# Reading a Strand-and-Helix Interface on an ABC Transporter Domain

Target, a bacterial ABC transporter domain-containing protein: MPDESFLYEKLSGREFLQFVAEMRGLSRAETADGIAREVERFDLADYLDDLIESYSHGMKQRLVFASALVHDPPVLVVDEPTVGLDPRSVRLVKDLMRARAAAGKIVFMSTHTLSIAEEVADRIGIIDRGNLNFLGTLDKLRDEMSLQQRSLEHLFLELTAEDDCHGNPARGAPS
Starting binder, a 69-residue minibinder: PPLAGFAFGDDGGAVPSIIFSEDDEDLDPEERRRLLRRAAERMLEELAEENPSFSRSLLDDAVFLSFRR

The predicted pose of the binder on its target:
């Protein structure tokens, strides 16, 4: 099958949302309601009928979010939803996360940005070297760091630091 | 709230987060998705022990979205 992102660019934003809603089995009324809701949420109205190929990167990301939400799923898992976004778009993502949670829906989000996790997360999992090394509340993590006389900021810098000494196997550096 | 809150069917909400270390950012997309699903399953299982209305079967209807290449 062709790359989905390639096919998306030959559609308008509206056509793409309609296609996704049909794939999810939404009725005509559910499709109209879902599209209207997400178009308003992501402020898509001004370019919804333009071809996706004309969208900026941020416009495409908003459309991808809208497509994931048109059928109102019970759980959304998002990998790095704020990477490369301007501050206004980051706010929209944060507001989405809170709105979904307030509606009784579940959002799991990966991020490598501590301030985002602190702002919106109730529980944090820390994956390091392919292992889930911590799972719990921010309060529990802060308590553990306090016993070690360390800060969350210091821990986060250690976990997210870019460093050739971390055994990058693609470069053949000695380990 | 004194406990982490998943809001199933009420207006109280939570957004669980999964933080990757820099080393795990080099994982291929399939491996990252598998780790994210495992973390989500673990979080739901812990909540189910506290509140049986939480269920890892909710992930059967989950949408996975990635903004990485």
């Amino acid at each position: 099958m062709p790359d989905e992102s390639f096919l998306y660019e030959k559609l308008s934003g509206r056509e793409f949302l309609q296609f996704v809603a049909e794939m999810r089995g939404l009725s005509r009324a559910e499709t109209a309601d879902g599209i209207a809701r997400e178009v308003e949420r992501f402020d898509l109205a001004d370019y919804l009928d333009d071809l996706i190929e004309s969208y900026s990167h941020g416009m495409k990301q908003r459309l991808v979010f809208a497509s994931a939400l048109v059928h109102d799923p019970p759980v959304l898992v998002v990998d790095e939803p704020t990477v490369g976004l301007d501050p206004r778009s980051v706010r929209l993502v944060k507001d989405l996360m809170r709105a979904r949670a307030a509606a009784g829906k579940i959002v799991f989000m990966s991020t490598h940005t501590l301030s985002i996790a602190e702002e919106v997360a109730d529980r944090i999992g820390i994956i390091d070297r392919g292992n889930l090394n911590f799972l719990g509340t921010l309060d529990k993590l802060r308590d553990e760091m306090s016993l070690q006389q360390r800060s969350l900021e210091h821990l986060f810098l250690e976990l997210t630091a870019e460093d050739d000494c971390h055994g990058n196997p693609a470069r053949g550096a000695p380990s | 709230p004194p406990l982490a809150g998943f809001a199933f069917g009420d207006d109280g909400g939570a957004v669980p987060s999964i933080i990757f270390s820099e080393d795990d950012e080099d994982l291929d997309p399939e491996e990252r998705r598998r780790l994210l699903r495992r973390a989500a399953e673990r979080m739901l299982e812990e909540l189910a022990e506290e509140n049986p209305s939480f269920s890892r079967s909710l992930l059967d209807d989950a949408v996975f979205l990635s903004f990485r290449r």

Everything here, poses and outcomes alike, comes from a structure prediction model; nothing has been measured in an assay. ABC transporter domains use ATP to drive transport.

The site is largely a set of target strands. The binder's first strand (residues 14 to 20) runs between two of them, sharing backbone hydrogen bonds with Met109 and Thr111 on one side and Arg123, Gly125 and Ile127 on the other. Its second strand (63 to 66) pairs with target Val75, Val77 and Asp79. The long helix 2 lies across a greasy patch that includes target Phe108 and Leu135, with charged target residues Asp79 and Arg123 nearby. For each candidate, predict the outcome before reading on. The parent sequence is the best design so far.

## Loops and the start of helix 1

Candidate 1 makes four swaps: aspartate 10 to histidine in a loop, glutamate 22 to phenylalanine in helix 1, arginine 38 to tyrosine in helix 2, and phenylalanine 64 to tyrosine in strand 2. Do the added aromatics help?

Result: It comes out level with the parent sequence in the prediction, so the parent stays. Glu22 had a backbone hydrogen bond with target Leu159; Phe22 loses it and rests on target His112 instead. Tyr64 keeps target Val77 and adds Met1, while His10 and Tyr38 find little or nothing. The pose also shifts, and binder Asp23 loses its salt bridge with target Arg129. New nonpolar contact may simply be offsetting lost polar contact.

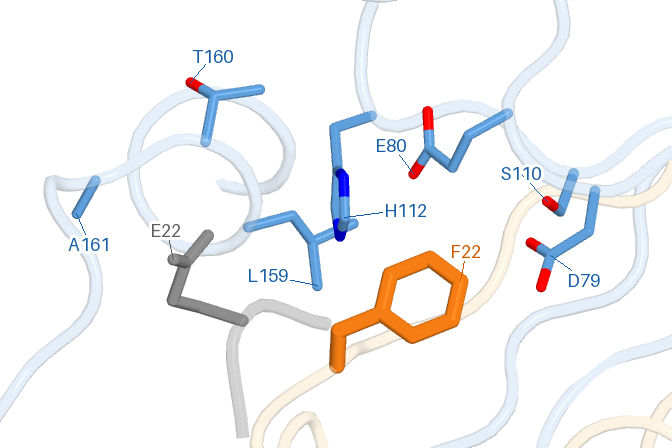
Glutamate 22 to phenylalanine, old side chain gray and new one orange, with target residues including His112, Leu159 and Thr160 in blue. Each close-up shows one of several predicted models, with close polar atoms joined by dashes; the description keeps to bonds found in a majority of the models.

Candidate 2 swaps alanine 7 to valine, aspartate 10 to glutamate, serine 21 to alanine and phenylalanine 67 to methionine, all in loops. Can the loops be retuned this way?

Result: Level again, and the parent sequence is unchanged. Val7 gains packing on target Val107 and Phe108, but Ala21 gives up hydrogen bonds with target Ile127 and Asp128, the latter beyond the reach of a side chain with no polar group. Met67 keeps target Gln61, Phe65 and Pro81, yet loses Val64, Val78 and the backbone bond with Asp79. Glu10 makes no steady contact. The pose moves here too, which blurs the comparison.

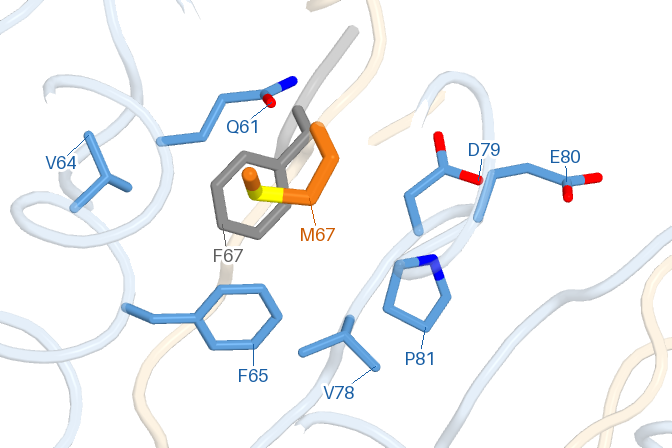
Phenylalanine 67 to methionine, with target residues including Gln61, Phe65, Val78 and Pro81.

## The first strand

Candidate 3 swaps isoleucine 19 to aspartate in strand 1 and aspartate 23 to alanine in helix 1. What does a charge do in the middle of the strand?

Result: This candidate and the parent sequence come out even in the prediction; the parent stays. Ile19 had packed on target Ile124 and Phe156 and paired with Gly125 and Ile127. Asp19 loses all of that and only brushes target His112. Ala23 drops the salt bridge with target Arg129, though it also removes a negative charge near target Asp128. The pose shifts, and the contacts do not explain why the result is no worse.

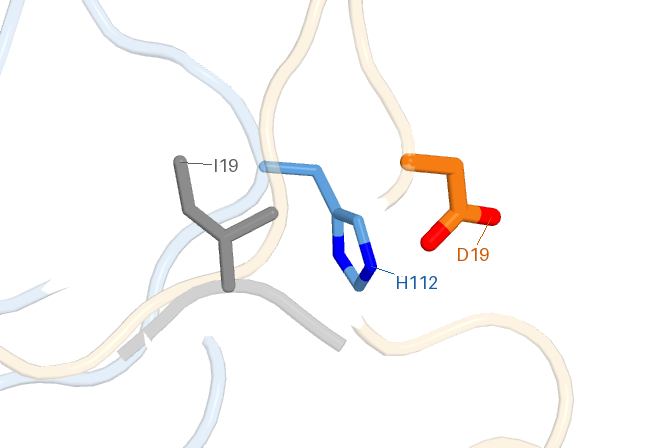
Isoleucine 19 to aspartate, the old binder laid onto the new pose, with target His112.

Candidate 4 returns to that position with one swap, isoleucine 19 to leucine. Does the branching of the side chain matter?

Result: No real difference appears in the prediction, and the parent sequence keeps its isoleucine. Leu19 holds target Phe156 and both backbone partners, trading Ile124 for Thr111, His112 and Leu114. The two side chains are equally greasy and similar in size, which may be why they are interchangeable here.

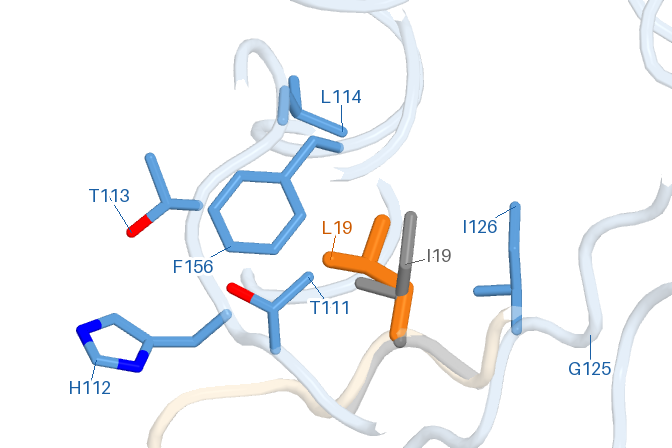
Isoleucine 19 to leucine, with target residues including His112, Leu114, Gly125 and Phe156.

Candidate 5 swaps alanine 14 to glutamate and proline 16 to serine, both in strand 1, and glutamate 25 to leucine in helix 1. Does the strand's opening stretch have room to improve?

Result: It comes out ahead in the prediction, and all three swaps carry forward. Ala14 only packed on target Asp122; Glu14 forms a salt bridge with target Arg123 and pairs through its backbone with Lys105 and Val107, despite lying near the like-charged Asp122. Ser16 keeps its pairing with target Met109 and adds Val107. Leu25 leaves the neighborhood of acidic target Glu80 and packs on Thr160. Proline has no backbone N-H to offer a strand partner, so its removal may help, but the three effects cannot be separated.

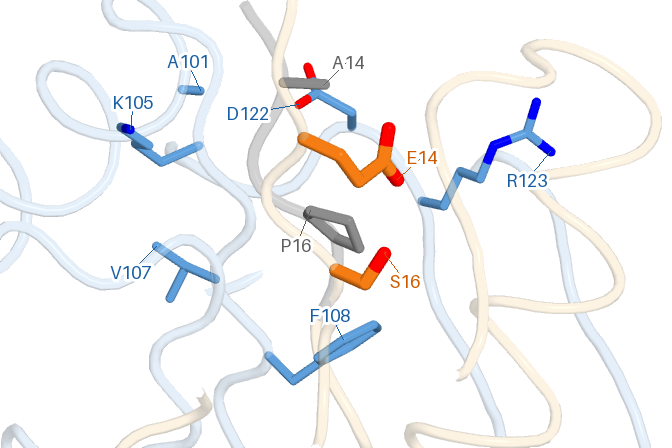
Alanine 14 to glutamate and proline 16 to serine, with target residues including Lys105, Val107, Asp122 and Arg123.

## The long helix and its neighbors

Candidate 6 swaps serine 17 to alanine in strand 1, arginine 32 to tyrosine and leucine 47 to isoleucine in helix 2, and valine 63 to serine in strand 2. Which contacts survive?

Result: Ahead of the parent sequence in the prediction, so all four swaps are kept. Ala17 retains its backbone bonds with target Arg123 and Gly125. Tyr32 replaces a salt bridge with target Asp79 by a hydrogen bond, and Ile47 moves from target Arg123 to Phe108. Ser63 still pairs with Val75 and Val77, while its side chain now hydrogen-bonds to the backbone of target Ala68 and to His71. A small polar side chain plausibly suits that spot, though no single swap can claim the gain.

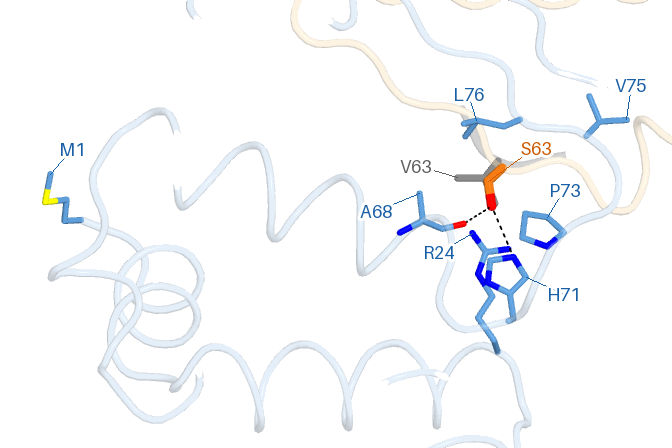
Valine 63 to serine, with target residues including Ala68, His71, Pro73 and Val75.

Candidate 7 makes one swap, alanine 40 to valine, midway along helix 2. Is there space for a larger side chain?

Result: The valine version comes out ahead in the prediction and becomes the new parent sequence. Ala40 packed on target Phe108 alone; Val40 reaches both Phe108 and Val77. Because this swap stands alone, the gain belongs to it, probably through the extra nonpolar surface it covers.

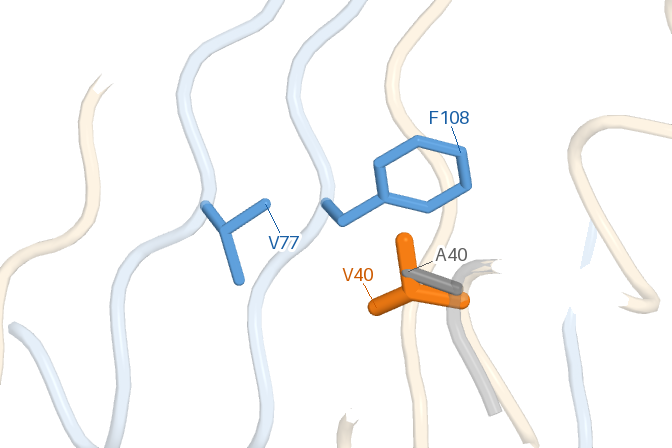
Alanine 40 to valine, with target Val77 and Phe108.

## The second strand and the helix face

Candidate 8 swaps glutamate 14 to leucine in strand 1, phenylalanine 54 to threonine in a loop, and phenylalanine 64 to asparagine and leucine 65 to phenylalanine in strand 2. How much can these positions absorb at once?

Result: It falls far behind in the prediction, and none of the swaps is kept. Leu14 keeps its backbone pairing but loses the salt bridge with target Arg123. Thr54 lets go of target Ile106, and Asn64 of Val77. Leu65 had packed on target Val64, Phe65, Ala68 and Val78 and paired with Val77 and Asp79; Phe65 of the binder retains none of these and touches Leu76 instead. Its bulk may fit poorly, but the damage is spread over all four positions.

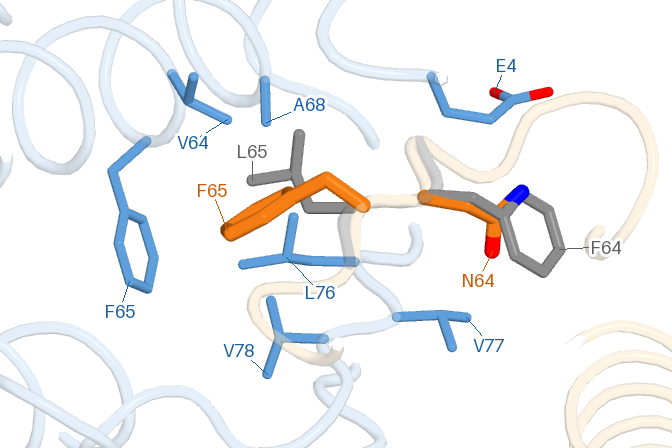
Leucine 65 to phenylalanine and phenylalanine 64 to asparagine, with target residues including Val64, Ala68, Leu76 and Val77.

Candidate 9 swaps arginine 33 to tyrosine, leucine 36 to isoleucine and valine 40 to threonine, all in helix 2. Do the contacts foretell the outcome?

Result: It comes out behind in the prediction, and the parent sequence stands. Yet Tyr33 gains a hydrogen bond with target Asp79, Ile36 keeps Asp79 and adds Ser110, and Thr40 still packs on Val77 and Phe108. The visible losses are elsewhere: binder Met43 and Ile47 let go of target Arg123. Threonine's polar hydroxyl in a greasy spot is one possible cause, not an established one.

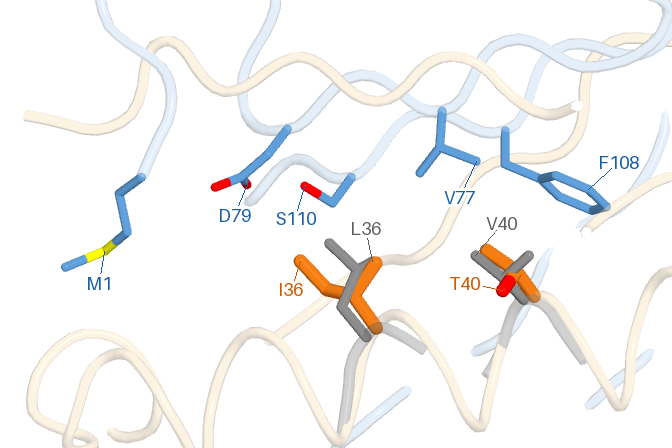
Leucine 36 to isoleucine and valine 40 to threonine, with target residues including Val77, Asp79, Phe108 and Ser110.

Candidate 10 swaps phenylalanine 54 to methionine in a loop and serine 63 to aspartate in strand 2. Is a charge better than a hydroxyl at 63?

Result: Not in this pairing, which comes out behind in the prediction; the parent sequence remains. Met54 still packs on target Ile106. Asp63 gains a salt bridge with target Arg24 and keeps His71 and its strand pairing, but loses the hydrogen bond to the backbone of Ala68 and the packing on Ala68 and Pro73. The new charge pair apparently does not repay those losses, although Met54 may share the blame.

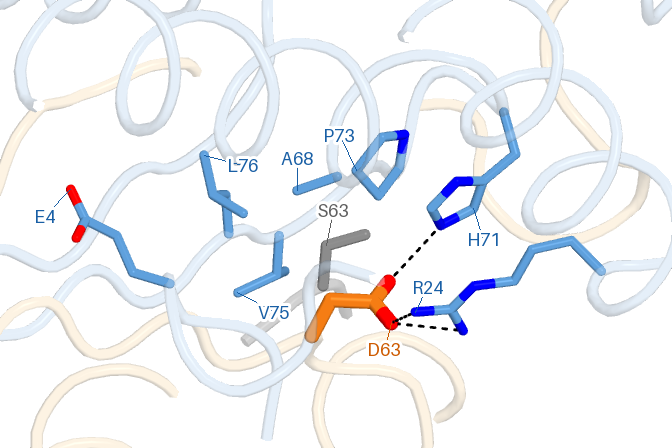
Serine 63 to aspartate, with target residues including Arg24, Ala68, His71 and Pro73.

## Helix 2, helix 3 and the strand ends

Candidate 11 swaps arginine 37 to tryptophan in helix 2 and leucine 58 to aspartate in helix 3. One adds a large aromatic, the other removes a greasy side chain. What is the balance?

Result: The pair comes out ahead in the prediction, and both swaps join the parent sequence. Arg37 had no steady target contact; Trp37 packs on target Met1 and Val77. Asp58 keeps target Pro74 but drops Val75, which binder Leu59 now covers. Trp37's broad nonpolar surface is a likely contributor, but the swaps were not tried apart.

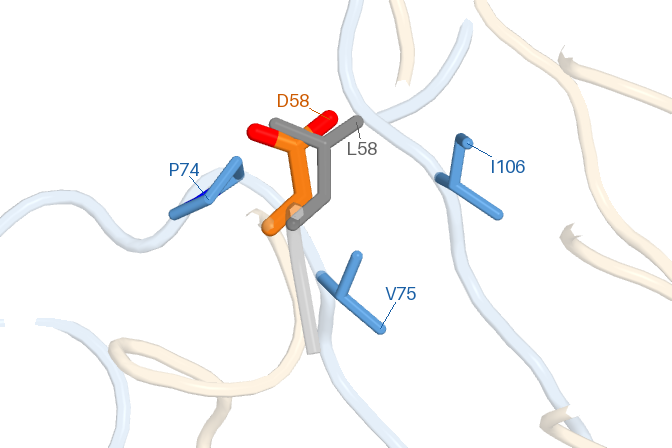
Leucine 58 to aspartate, with target residues Pro74, Val75 and Ile106.

Candidate 12 swaps glycine 9 to proline in a loop, isoleucine 19 to aspartate in strand 1, glutamate 22 to leucine in helix 1 and glutamate 46 to glutamine in helix 2. Does aspartate 19 fare differently in this company?

Result: This set comes out behind in the prediction, and the parent sequence is retained. Asp19 keeps its backbone pairing this time, but exchanges target Ala117, Ile124 and Phe156 for Leu114. Leu22 loses its backbone bond with target Leu159, and Pro9 makes no steady contact. Gln46 still packs on target Leu135 but, being uncharged, cannot keep the salt bridge with Arg123. Which loss weighs most is unresolved.

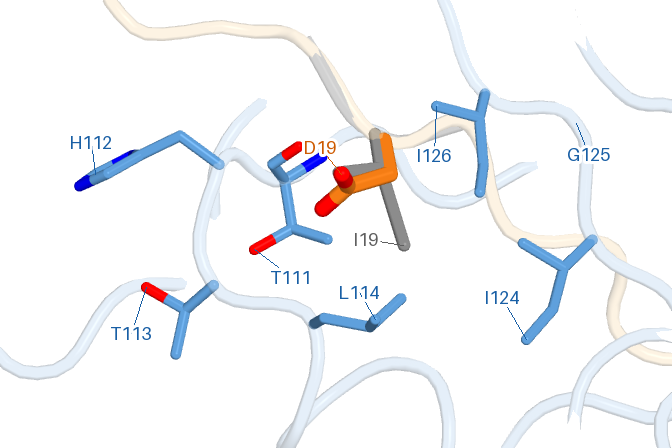
Isoleucine 19 to aspartate, with target residues including His112, Leu114, Ile124 and Gly125.

Candidate 13 swaps arginine 33 to asparagine and glutamate 50 to glutamine in helix 2, and leucine 59 to phenylalanine in helix 3. Are these gentle changes?

Result: Not gentle enough: the candidate comes out behind in the prediction and is set aside. Gln50 has a hydrogen bond with target Arg123 where Glu50 had a salt bridge, and losing that charge attraction may matter. Phe59 packs on target Val75 just as Leu59 did, and Asn33 loses only faint contacts. Elsewhere, Trp37 comes away from target Met1.

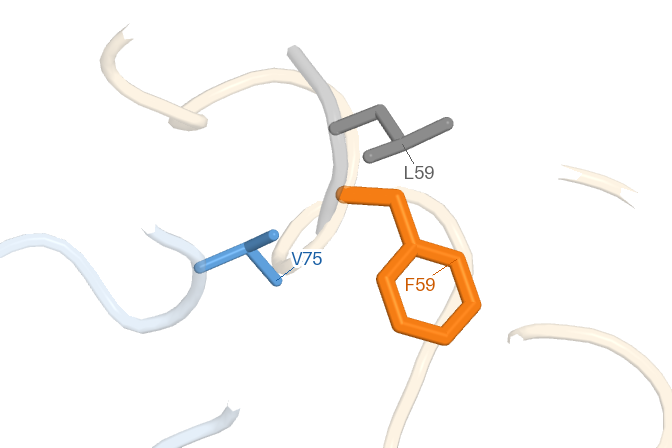
Leucine 59 to phenylalanine, with target Val75.

Candidate 14 swaps glutamate 22 to glutamine in helix 1 and leucine 65 to isoleucine in strand 2. Is the shape of residue 65 critical?

Result: The prediction puts it level with the parent sequence, which stays as it is. Gln22 keeps the backbone bond with target Leu159 but leaves Thr160. Ile65 keeps its strand pairing and its packing on target Val64, Phe65 and Ala68, exchanging Glu4, Ser5 and Val78 for Leu76. Similar size and greasiness probably make the exchange easy.

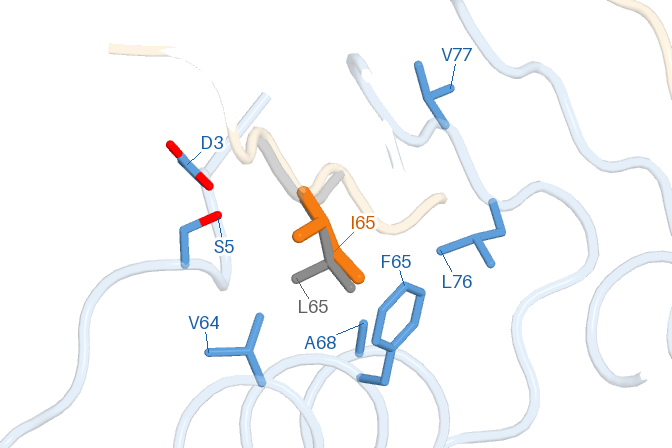
Leucine 65 to isoleucine, with target residues including Val64, Phe65, Ala68 and Leu76.

Candidate 15 makes one swap, isoleucine 47 to leucine, in helix 2. Does it disturb the packing?

Result: Barely, and the outcome is a tie in the prediction; isoleucine stays in the parent sequence. Leu47 keeps target Ile106 and Arg123 but loses Phe108. Small gains and losses along strand 1 accompany the change, with no clear net effect.

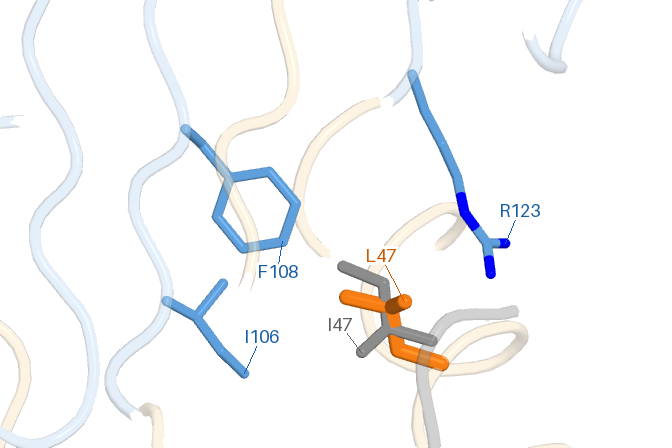
Isoleucine 47 to leucine, with target residues Ile106, Phe108 and Arg123.

## The whole interface

The best design is the parent sequence as it stood after candidate 11. It comes out far ahead of the starting binder in the prediction, with a confidently predicted interface.

Final binder: PPLAGFAFGDDGGEVSAIIFSEDDLDLDPEEYRRLLWRAVERMLEEIAEENPSFSRSDLDDASFLSFRR

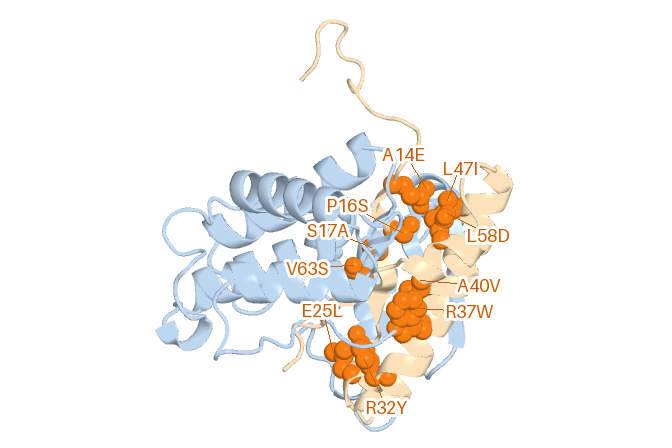
The whole final complex, target pale blue and binder pale orange, with side chains that differ from the start as orange spheres.

## What this target wants from a binder

The predictions favor a first strand that pairs with target strands on both sides. Glutamate at 14 suits Arg123, and serine at 16 allows more pairing than proline did, though both arrived together. Position 19 accepts isoleucine or leucine; aspartate tied once and trailed once in a group, so it looks risky rather than excluded.

On helix 2, position 40 wants a nonpolar side chain that fills space: valine beats alanine on its own, while threonine appears only in a losing group. Isoleucine and leucine are equivalent at 47. Tryptophan at 37 looks useful over Met1 and Val77. Glutamates at 46 and 50 face Arg123, and both glutamine versions sit in groups that trail.

On the second strand, serine at 63 looks better than aspartate, and 65 takes leucine or isoleucine, with phenylalanine doubtful. Nearby, keeping phenylalanine at 54 and an aromatic at 64 seems prudent.

What to avoid, as far as the predictions show, is giving up the acids that face Arg123, putting polar groups against the greasy patch, and trading strand pairing for a single new contact. Most of these warnings rest on grouped swaps, so testing them singly would be the natural next step.